Engineer: The target is the chi subunit of DNA polymerase III from Rhodocyclales: MTEVNCYHDQPDRLTQAVRLAALAWERRKPITFFIPDPARAEAFDKALWANDPLSFIPHCHSNSAEADRTLIIITDNLDVVQQDELLVNLADEVPAGFARYQRLFEIVTRHDDDKATARERMAFYKDRGYPITYRKSN

The starting binder is a nanobody: EVQLVESGGGLVQAGESLRLSCAASGSLSEFLLVGWYRQPPGKQREGVAAISSDGSIYYAESVKGRFAISKANAKNTVYLQMNSLRPEDTAVYYCKVVYENEEYWGQGTQVTVSS

Folding the sequences together gives this model.
Amino acid sequence: MTEVNCYHDQPDRLTQAVRLAALAWERRKPITFFIPDPARAEAFDKALWANDPLSFIPHCHSNSAEADRTLIIITDNLDVVQQDELLVNLADEVPAGFARYQRLFEIVTRHDDDKATARERMAFYKDRGYPITYRKSN
Amino acid sequence: EVQLVESGGGLVQAGESLRLSCAASGSLSEFLLVGWYRQPPGKQREGVAAISSDGSIYYAESVKGRFAISKANAKNTVYLQMNSLRPEDTAVYYCKVVYENEEYWGQGTQVTVSS
């Protein structure tokens, strides 16, 4: 059953997402980022190339020819992704198909609009009996 | 398994240009990423420029408009053209490739820019 890890009280969603990508690359772990919003996906793509310090974290979109040999995948559709270990949700909804993954990361900031949509997602996981671990920033 | 040899470093005056080369033992088309990094004296290594496997090119903000990364697949060589050099560009420059999700680094080449 998918383990849900919730990083709460974050100053920014994308900053924490980049940290998770960097850790996954360091450990050579496959990781999927669910980002159906194109503007958010573009912002995350730029952040992976231009992170401070600049690391040029290798990644691609799930529709790329390189997807089968790339550890860090950005997608708007989990059904086309072959990975099943680590999933990061950067959408405002629960990702359709999340349950095949071993671990799902949720990132919740202090901003009111983000907290409102996150409350709905966390209630969804809780109501269905998914194990949830809460993590503070740092 | 991948060997990288950098060349083209040296001592130059501010405002001058240098071209760095990195010869790779493997085919450039097999790499997920080819790139240049630098380590300034007493500082952490930092990314300078990269070409991803889809041909997208990325630059550090500090070098945009002055540096140009390119590659010649027929020669298995990656280049860094460095124009309008500044004293803060002084560093050891390293070539890196990513092959089969492993990082391979060259030995480094020194670039020194005097005022």

Where do they meet?

Analyst: The structures and binding changes here are computed predictions, not measurements. Numbering runs sequentially along each chain, with no antibody scheme.

The target offers Trp25 and Trp49 on helices, along with several loop residues. Its Trp49 and Phe56 are covered by binder Leu33 in CDR1, framework Tyr37, and Ala50, Ser52 and Tyr58 in CDR2. Its Trp25 meets Val98, Asn101 and Glu103 in CDR3, while its Glu66 and Arg69 lie against binder Leu32. Binder Glu30, Tyr37 and Gly47 hydrogen-bond to target Arg69, Ser55 and Leu54, respectively.

Engineer: Does mutating binder Phe31 to Ala improve the fit?

Analyst: No, predicted binding worsens sharply. This CDR1 ring only grazes target Arg69, yet without it the binder cannot be placed reliably. It may support the loop's shape, but its contacts don't explain the loss.

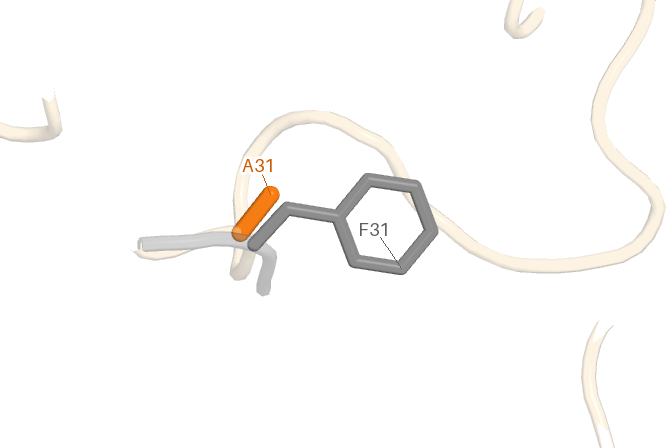
Phe31 to Ala laid onto the earlier pose, with the old side chain gray and the new orange; target residues, blue in close-ups, are too distant to appear. Each close-up shows one of several predicted models, with close polar atoms joined by dashes; the description keeps to bonds found in a majority of the models.

Engineer: Would Ser53 to Ala leave binding unaffected?

Analyst: No, predicted binding rises, and this variant becomes the reference, the design that further mutations build on. Both side chains rest against target Glu66 from CDR2. The hydroxyl makes no hydrogen bond to the target, so a methyl may be cheaper to bury.

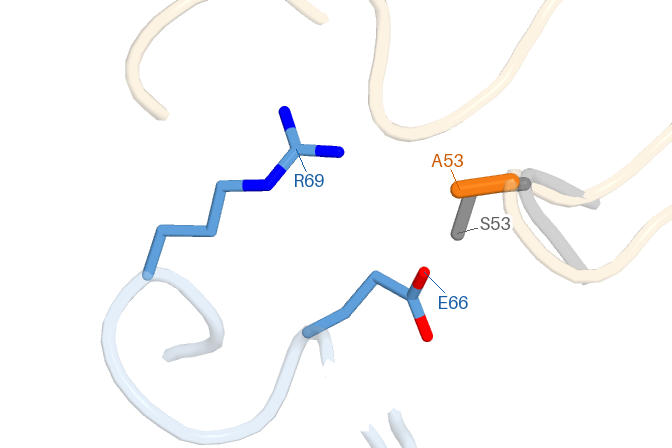
Ser53 to Ala, with target Glu66 and Arg69.

Engineer: After Phe31 to Glu, Ala50 to Lys and Glu102 to Trp, does the nanobody bind more or less avidly?

Analyst: Far less avidly, the prediction says, and no reliable pose emerges. In the reference, Ala50 sits against target Phe56, while Phe31 and CDR3's Glu102 just brush target Arg69 and Arg28. A long, charged lysine may crowd Phe56, but losing Phe31 is already costly alone, so the blame can't be assigned.

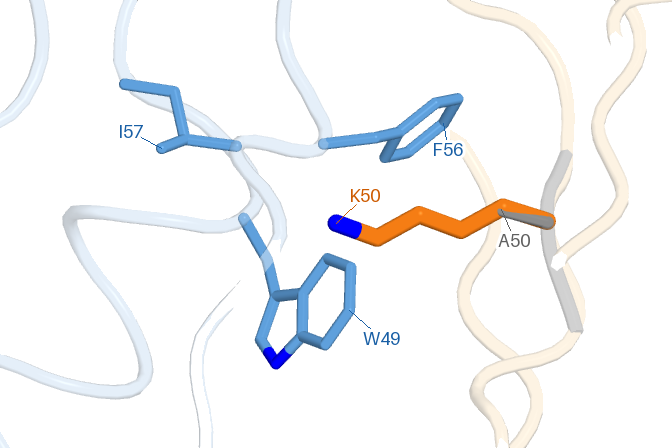
Ala50 to Lys laid onto the earlier pose, with target Trp49, Phe56 and Ile57.

Engineer: Where does Tyr58 to His stand relative to the reference?

Analyst: Ahead in predicted binding, so it is carried forward. Tyrosine lies against target Trp49 and hydrogen-bonds to it. Histidine gives up that bond but touches both Trp49 and Phe56, while binder Leu33 loses its contact with Phe56. The smaller ring may fit this aromatic pair better.

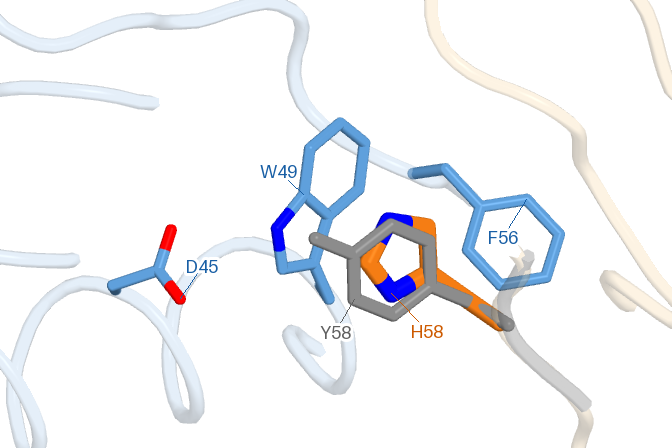
Tyr58 to His, with target Asp45, Trp49 and Phe56.

Engineer: Does Glu103 to Arg improve complementarity?

Analyst: No, modelled binding is far worse. Glutamate's packing and hydrogen bond with target Trp25 disappear, and arginine settles against target Ser55, close to the positive Arg28. Repulsion probably adds to the loss. Binder Glu102 gains a salt bridge to Arg28 and Leu33 regains target Phe56, without rescuing the variant.

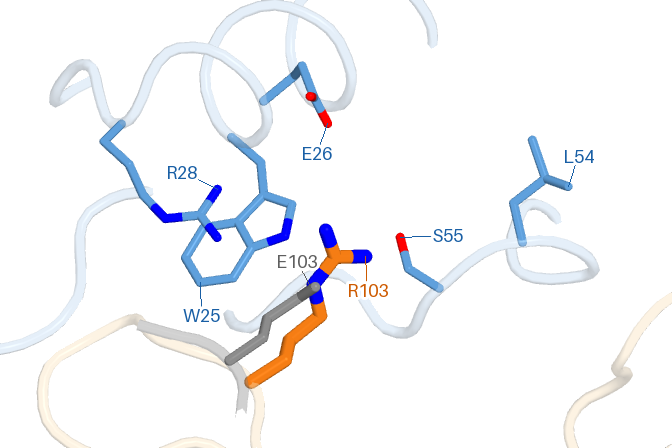
Glu103 to Arg, with target Trp25, Arg28 and Ser55.

Engineer: Is it true that Glu103 to Val would leave binding unaffected?

Analyst: No, binding is expected to drop, though less than with arginine. Valine only skims target Trp25 and Arg28, and its side chain cannot hydrogen-bond. Since it brings no repulsion, the drop suggests that the acid itself contributes.

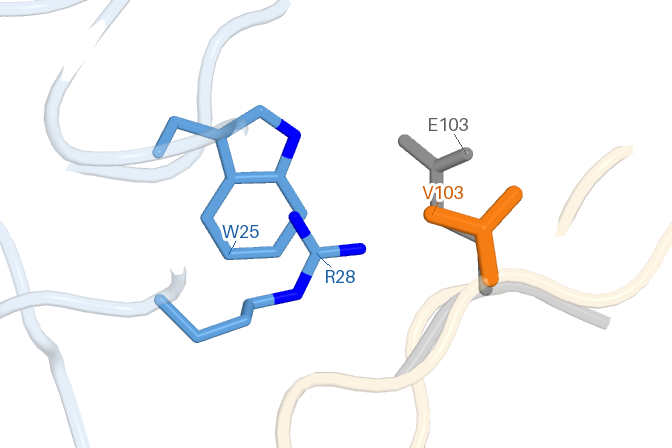
Glu103 to Val, with target Trp25 and Arg28.

Engineer: With Ser29 to Ala, Phe31 to Ala and Glu102 to Arg, is binding tighter or weaker?

Analyst: Weaker, as modelled. Positions 29 and 102 lose their faint contacts with target Arg69 and Arg28, while Ala31 still grazes Arg69. Nearby, target Trp25 loses its packing with binder Asn101 and its hydrogen bond with Glu103, and Asn101 releases the Arg69 backbone. New contacts, including a salt bridge from Glu103 to Arg28, apparently don't compensate. No one mutation can be singled out.

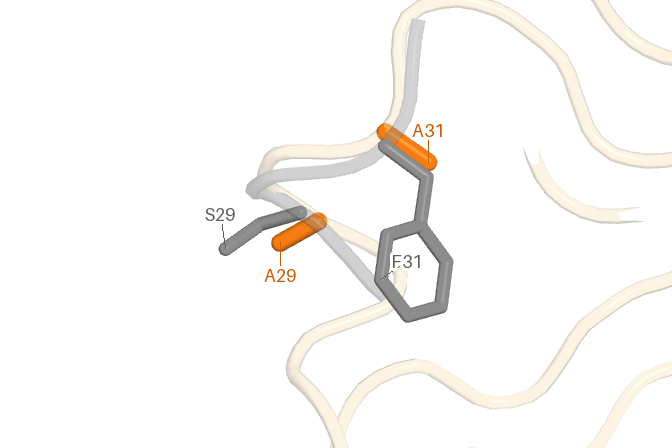
Phe31 to Ala and Ser29 to Ala, with no target residue near enough to draw.

Engineer: Where does the Leu33 to Thr variant stand?

Analyst: Behind the reference in predicted binding. Threonine keeps leucine's contact with target Trp49 and adds Pro58, and binder His58 gains a hydrogen bond to Trp49. Despite those additions, a shorter, more polar side chain may cover this hydrophobic patch less well.

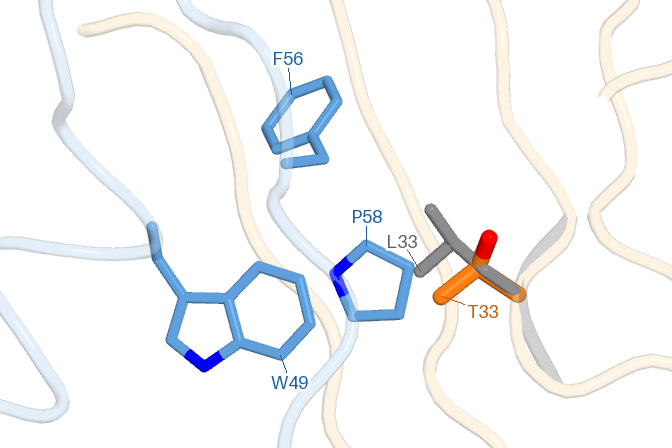
Leu33 to Thr, with target Trp49, Phe56 and Pro58.

Engineer: Does Ser52 to Asp make a better match with the target?

Analyst: No, computed binding worsens. Both residues lie against target Trp49. The likely cost is stripping water from a carboxylate that gains no salt bridge with the target in return.

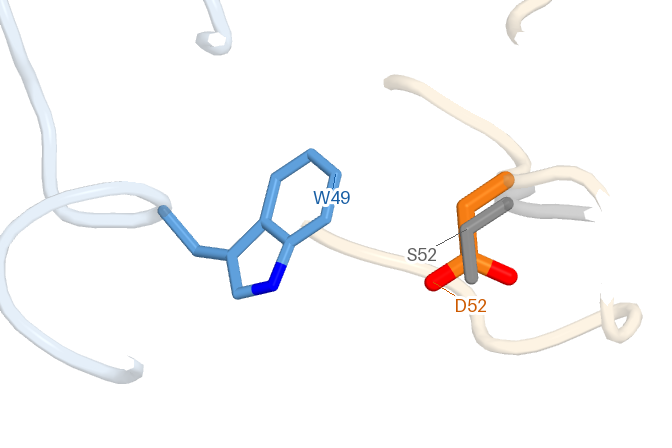
Ser52 to Asp, with target Trp49.

Engineer: Would binding stay the same with Phe31 to Leu, Val34 to Thr and His58 to Arg?

Analyst: No, it is predicted to fall. Arg58 keeps target Trp49 and forms a salt bridge with Asp45, but loses Phe56, which binder Leu33 picks up again. Position 31 still brushes target Arg69, and position 34 in CDR1 has no lasting target contact either way. Any of the three could be responsible, and a new salt bridge evidently guarantees nothing.

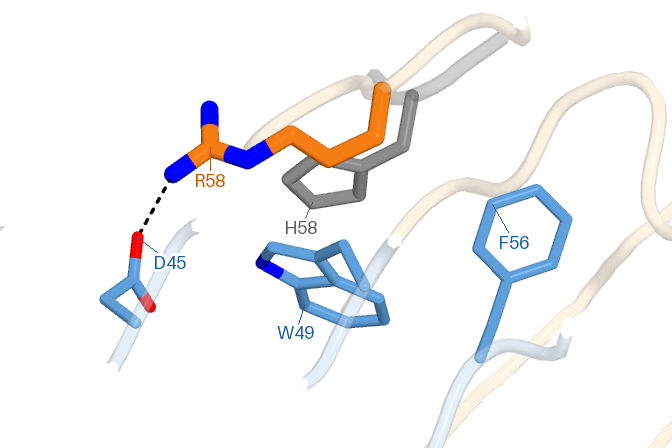
His58 to Arg, with target Asp45, Trp49 and Phe56.

Engineer: After Ser52 to Ala, Asp54 to Ser and Glu103 to Asp, does it bind more or less avidly?

Analyst: More avidly, by prediction, and all three join the reference. Asp103 trades glutamate's contacts with target Trp25 for a salt bridge to Arg28. Ala52 stays against target Trp49 without a hydroxyl to bury, and Ser54 removes a negative charge from CDR2 at the fringe of target Glu66. Binder Leu33 also recovers target Phe56. Each mutation is chemically plausible, but the credit belongs to the set.

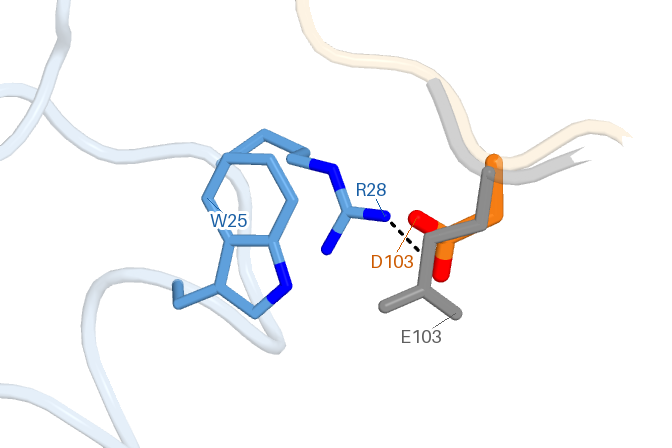
Glu103 to Asp, with target Trp25 and Arg28.

Engineer: How does Leu32 to Tyr compare with that reference?

Analyst: It falls behind in modelled binding. Leucine reaches from CDR1 to target Glu66 and Arg69. Tyrosine keeps Arg69 but leaves Glu66 for target Pro58 and Thr70, hydrogen-bonding to Thr70 and the His59 backbone. Meanwhile binder Leu33 loses target Phe56, and Asn101 loses its bond to the Arg69 backbone. Accommodating the ring seems to disturb other contacts.

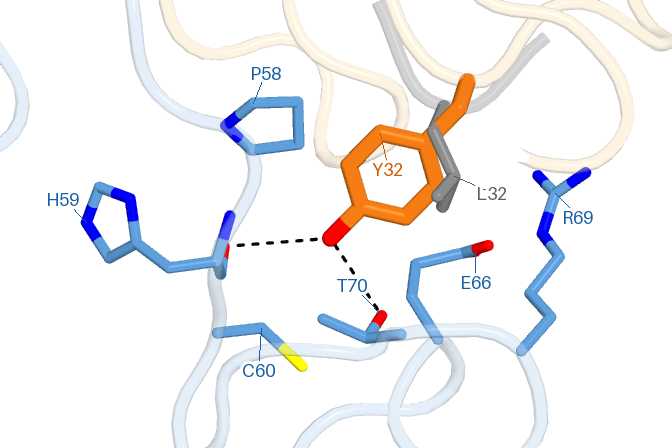
Leu32 to Tyr, with target Pro58, His59, Glu66, Arg69 and Thr70.

Engineer: Does Leu32 to Phe improve complementarity?

Analyst: No, predicted binding is much worse. The ring touches target Pro58, His59, Glu66 and Thr70 but gives up Arg69, while framework Gln44 gains a contact with target Pro53. Taken with tyrosine, this suggests that leucine's branched shape suits the spot better than a broad ring.

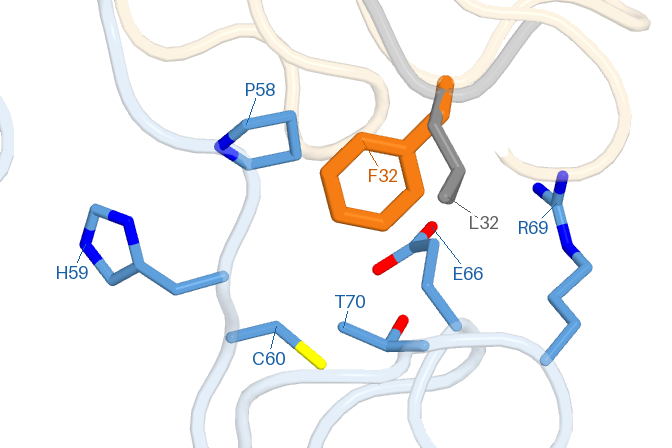
Leu32 to Phe, with target Pro58, His59, Glu66, Arg69 and Thr70.

Engineer: Would Phe31 to Ala, Ser56 to Thr and Glu102 to Arg leave binding as it is?

Analyst: No, a large drop is predicted. Ala31 still skims target Arg69, while binder positions 56, in CDR2, and 102 lose their light touch on target Trp49 and Arg28. The losses spread: binder Leu32 leaves target Glu66, Asn101 leaves Trp25, and Gly47 loses its backbone hydrogen bond with Leu54. The combination may shift how the whole binder sits.

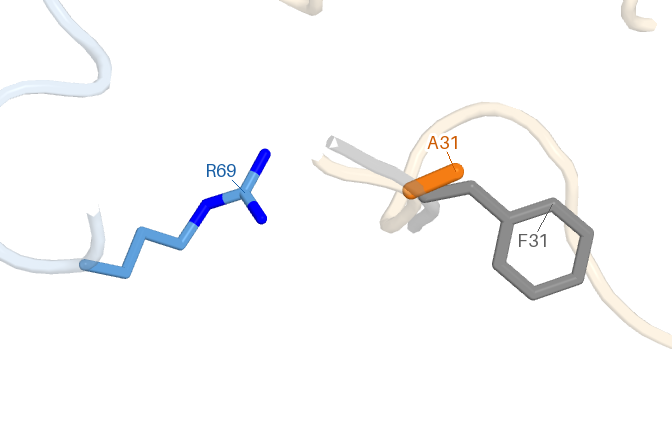
Phe31 to Ala, with target Arg69.

Engineer: After Leu32 to Glu, is the hold on the target stronger or weaker?

Analyst: Much weaker, as computed. Leucine's packing on target Glu66 and Arg69 dwindles to a glancing contact with Arg69, and no salt bridge forms. The position seems to need nonpolar contact with those charged residues' carbon chains, and Glu66 may repel another acid.

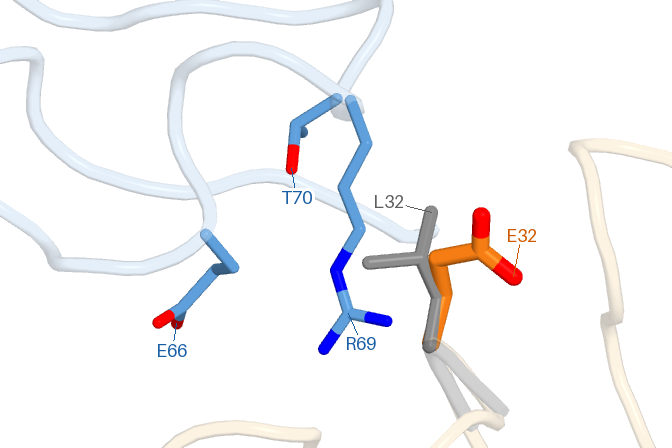
Leu32 to Glu, with target Glu66, Arg69 and Thr70.

Engineer: Where does a variant with Phe31 to Gln, Ser56 to Trp and His58 to Val stand?

Analyst: Far behind the reference in predicted binding. Binder Trp56 packs against target Trp49, which serine hardly reaches, and Val58 keeps histidine's partners, target Trp49 and Phe56. Gln31 loses only a faint contact with target Arg69. These contacts don't explain so large a drop or isolate its cause.

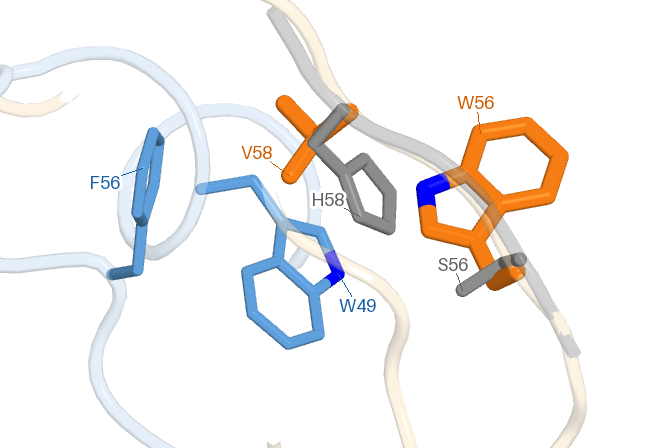
His58 to Val and Ser56 to Trp, with target Trp49 and Phe56.

Engineer: Does Asn101 to Tyr improve the interface?

Analyst: No, modelled binding worsens greatly. Asparagine sits against target Trp25 and Leu71 and hydrogen-bonds to the Arg69 backbone. Tyrosine keeps Leu71 and the bond from its own backbone to target Arg28, but loses Trp25 and merely leans on Arg69. The compact amide appears to link these parts of the site in a way the ring cannot.

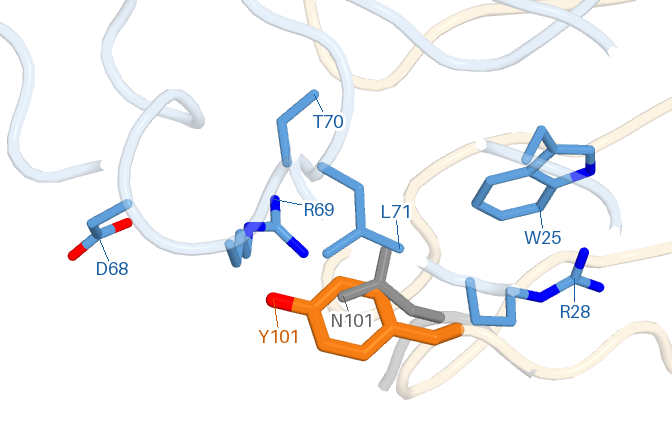
Asn101 to Tyr, with target Trp25, Arg28, Arg69 and Leu71.

Engineer: Is binding unaffected by Ser54 to Arg?

Analyst: No, it is expected to drop. Like serine, arginine only brushes target Glu66, forming no salt bridge. It also grazes target Ser64, and binder His58 gains a hydrogen bond to target Trp49. The contacts give no clear reason for the decline.

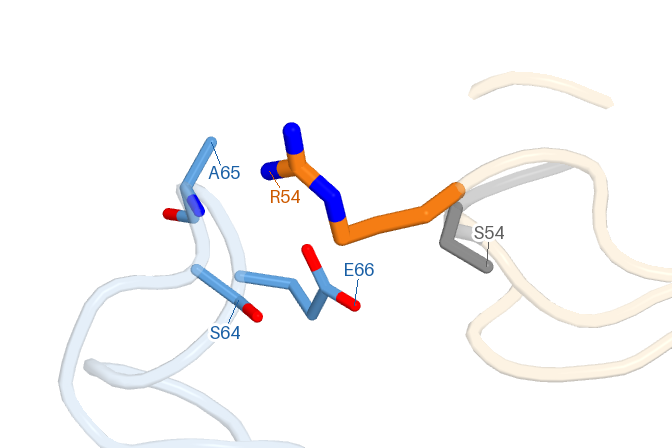
Ser54 to Arg, with target Ser64, Ala65 and Glu66.

Engineer: Which design comes out best overall?

Analyst: The one carrying Ser52 to Ala, Ser53 to Ala, Asp54 to Ser, Tyr58 to His and Glu103 to Asp. It is predicted to bind far better than the start, with a confidently modelled interface.

Its sequence is: EVQLVESGGGLVQAGESLRLSCAASGSLSEFLLVGWYRQPPGKQREGVAAIAASGSIHYAESVKGRFAISKANAKNTVYLQMNSLRPEDTAVYYCKVVYENEDYWGQGTQVTVSS

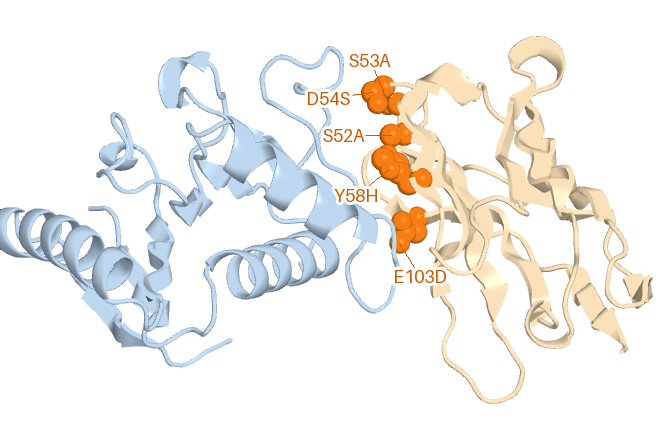
The final complex, with the target pale blue, the binder pale orange and side chains that differ from the start as orange spheres.

Engineer: What does this target want from a binder?

Analyst: Around target Trp49 and Phe56, the predictions favor uncharged packing: leucine at binder position 33, histidine at 58, and alanine at 50 and 52, though neither alanine is assessed alone. Beside target Glu66, they favor leucine at 32 and alanine at 53, with serine nearby at 54. Near target Trp25 and Arg28, they favor asparagine at 101 and an acid at 103. Binder Glu30, Tyr37, Gly47 and Val98 also carry contacts, but no variant probes them.

The predictions argue against a ring or an acid at 32, threonine at 33, an acid at 52, tyrosine at 101, valine at 103 and arginine at 54 or 103. They also favor keeping Phe31, since every variant replacing it falls behind, little as it touches the target. Overall, they favor modest trims that preserve the existing fit over bulkier side chains that reach new partners.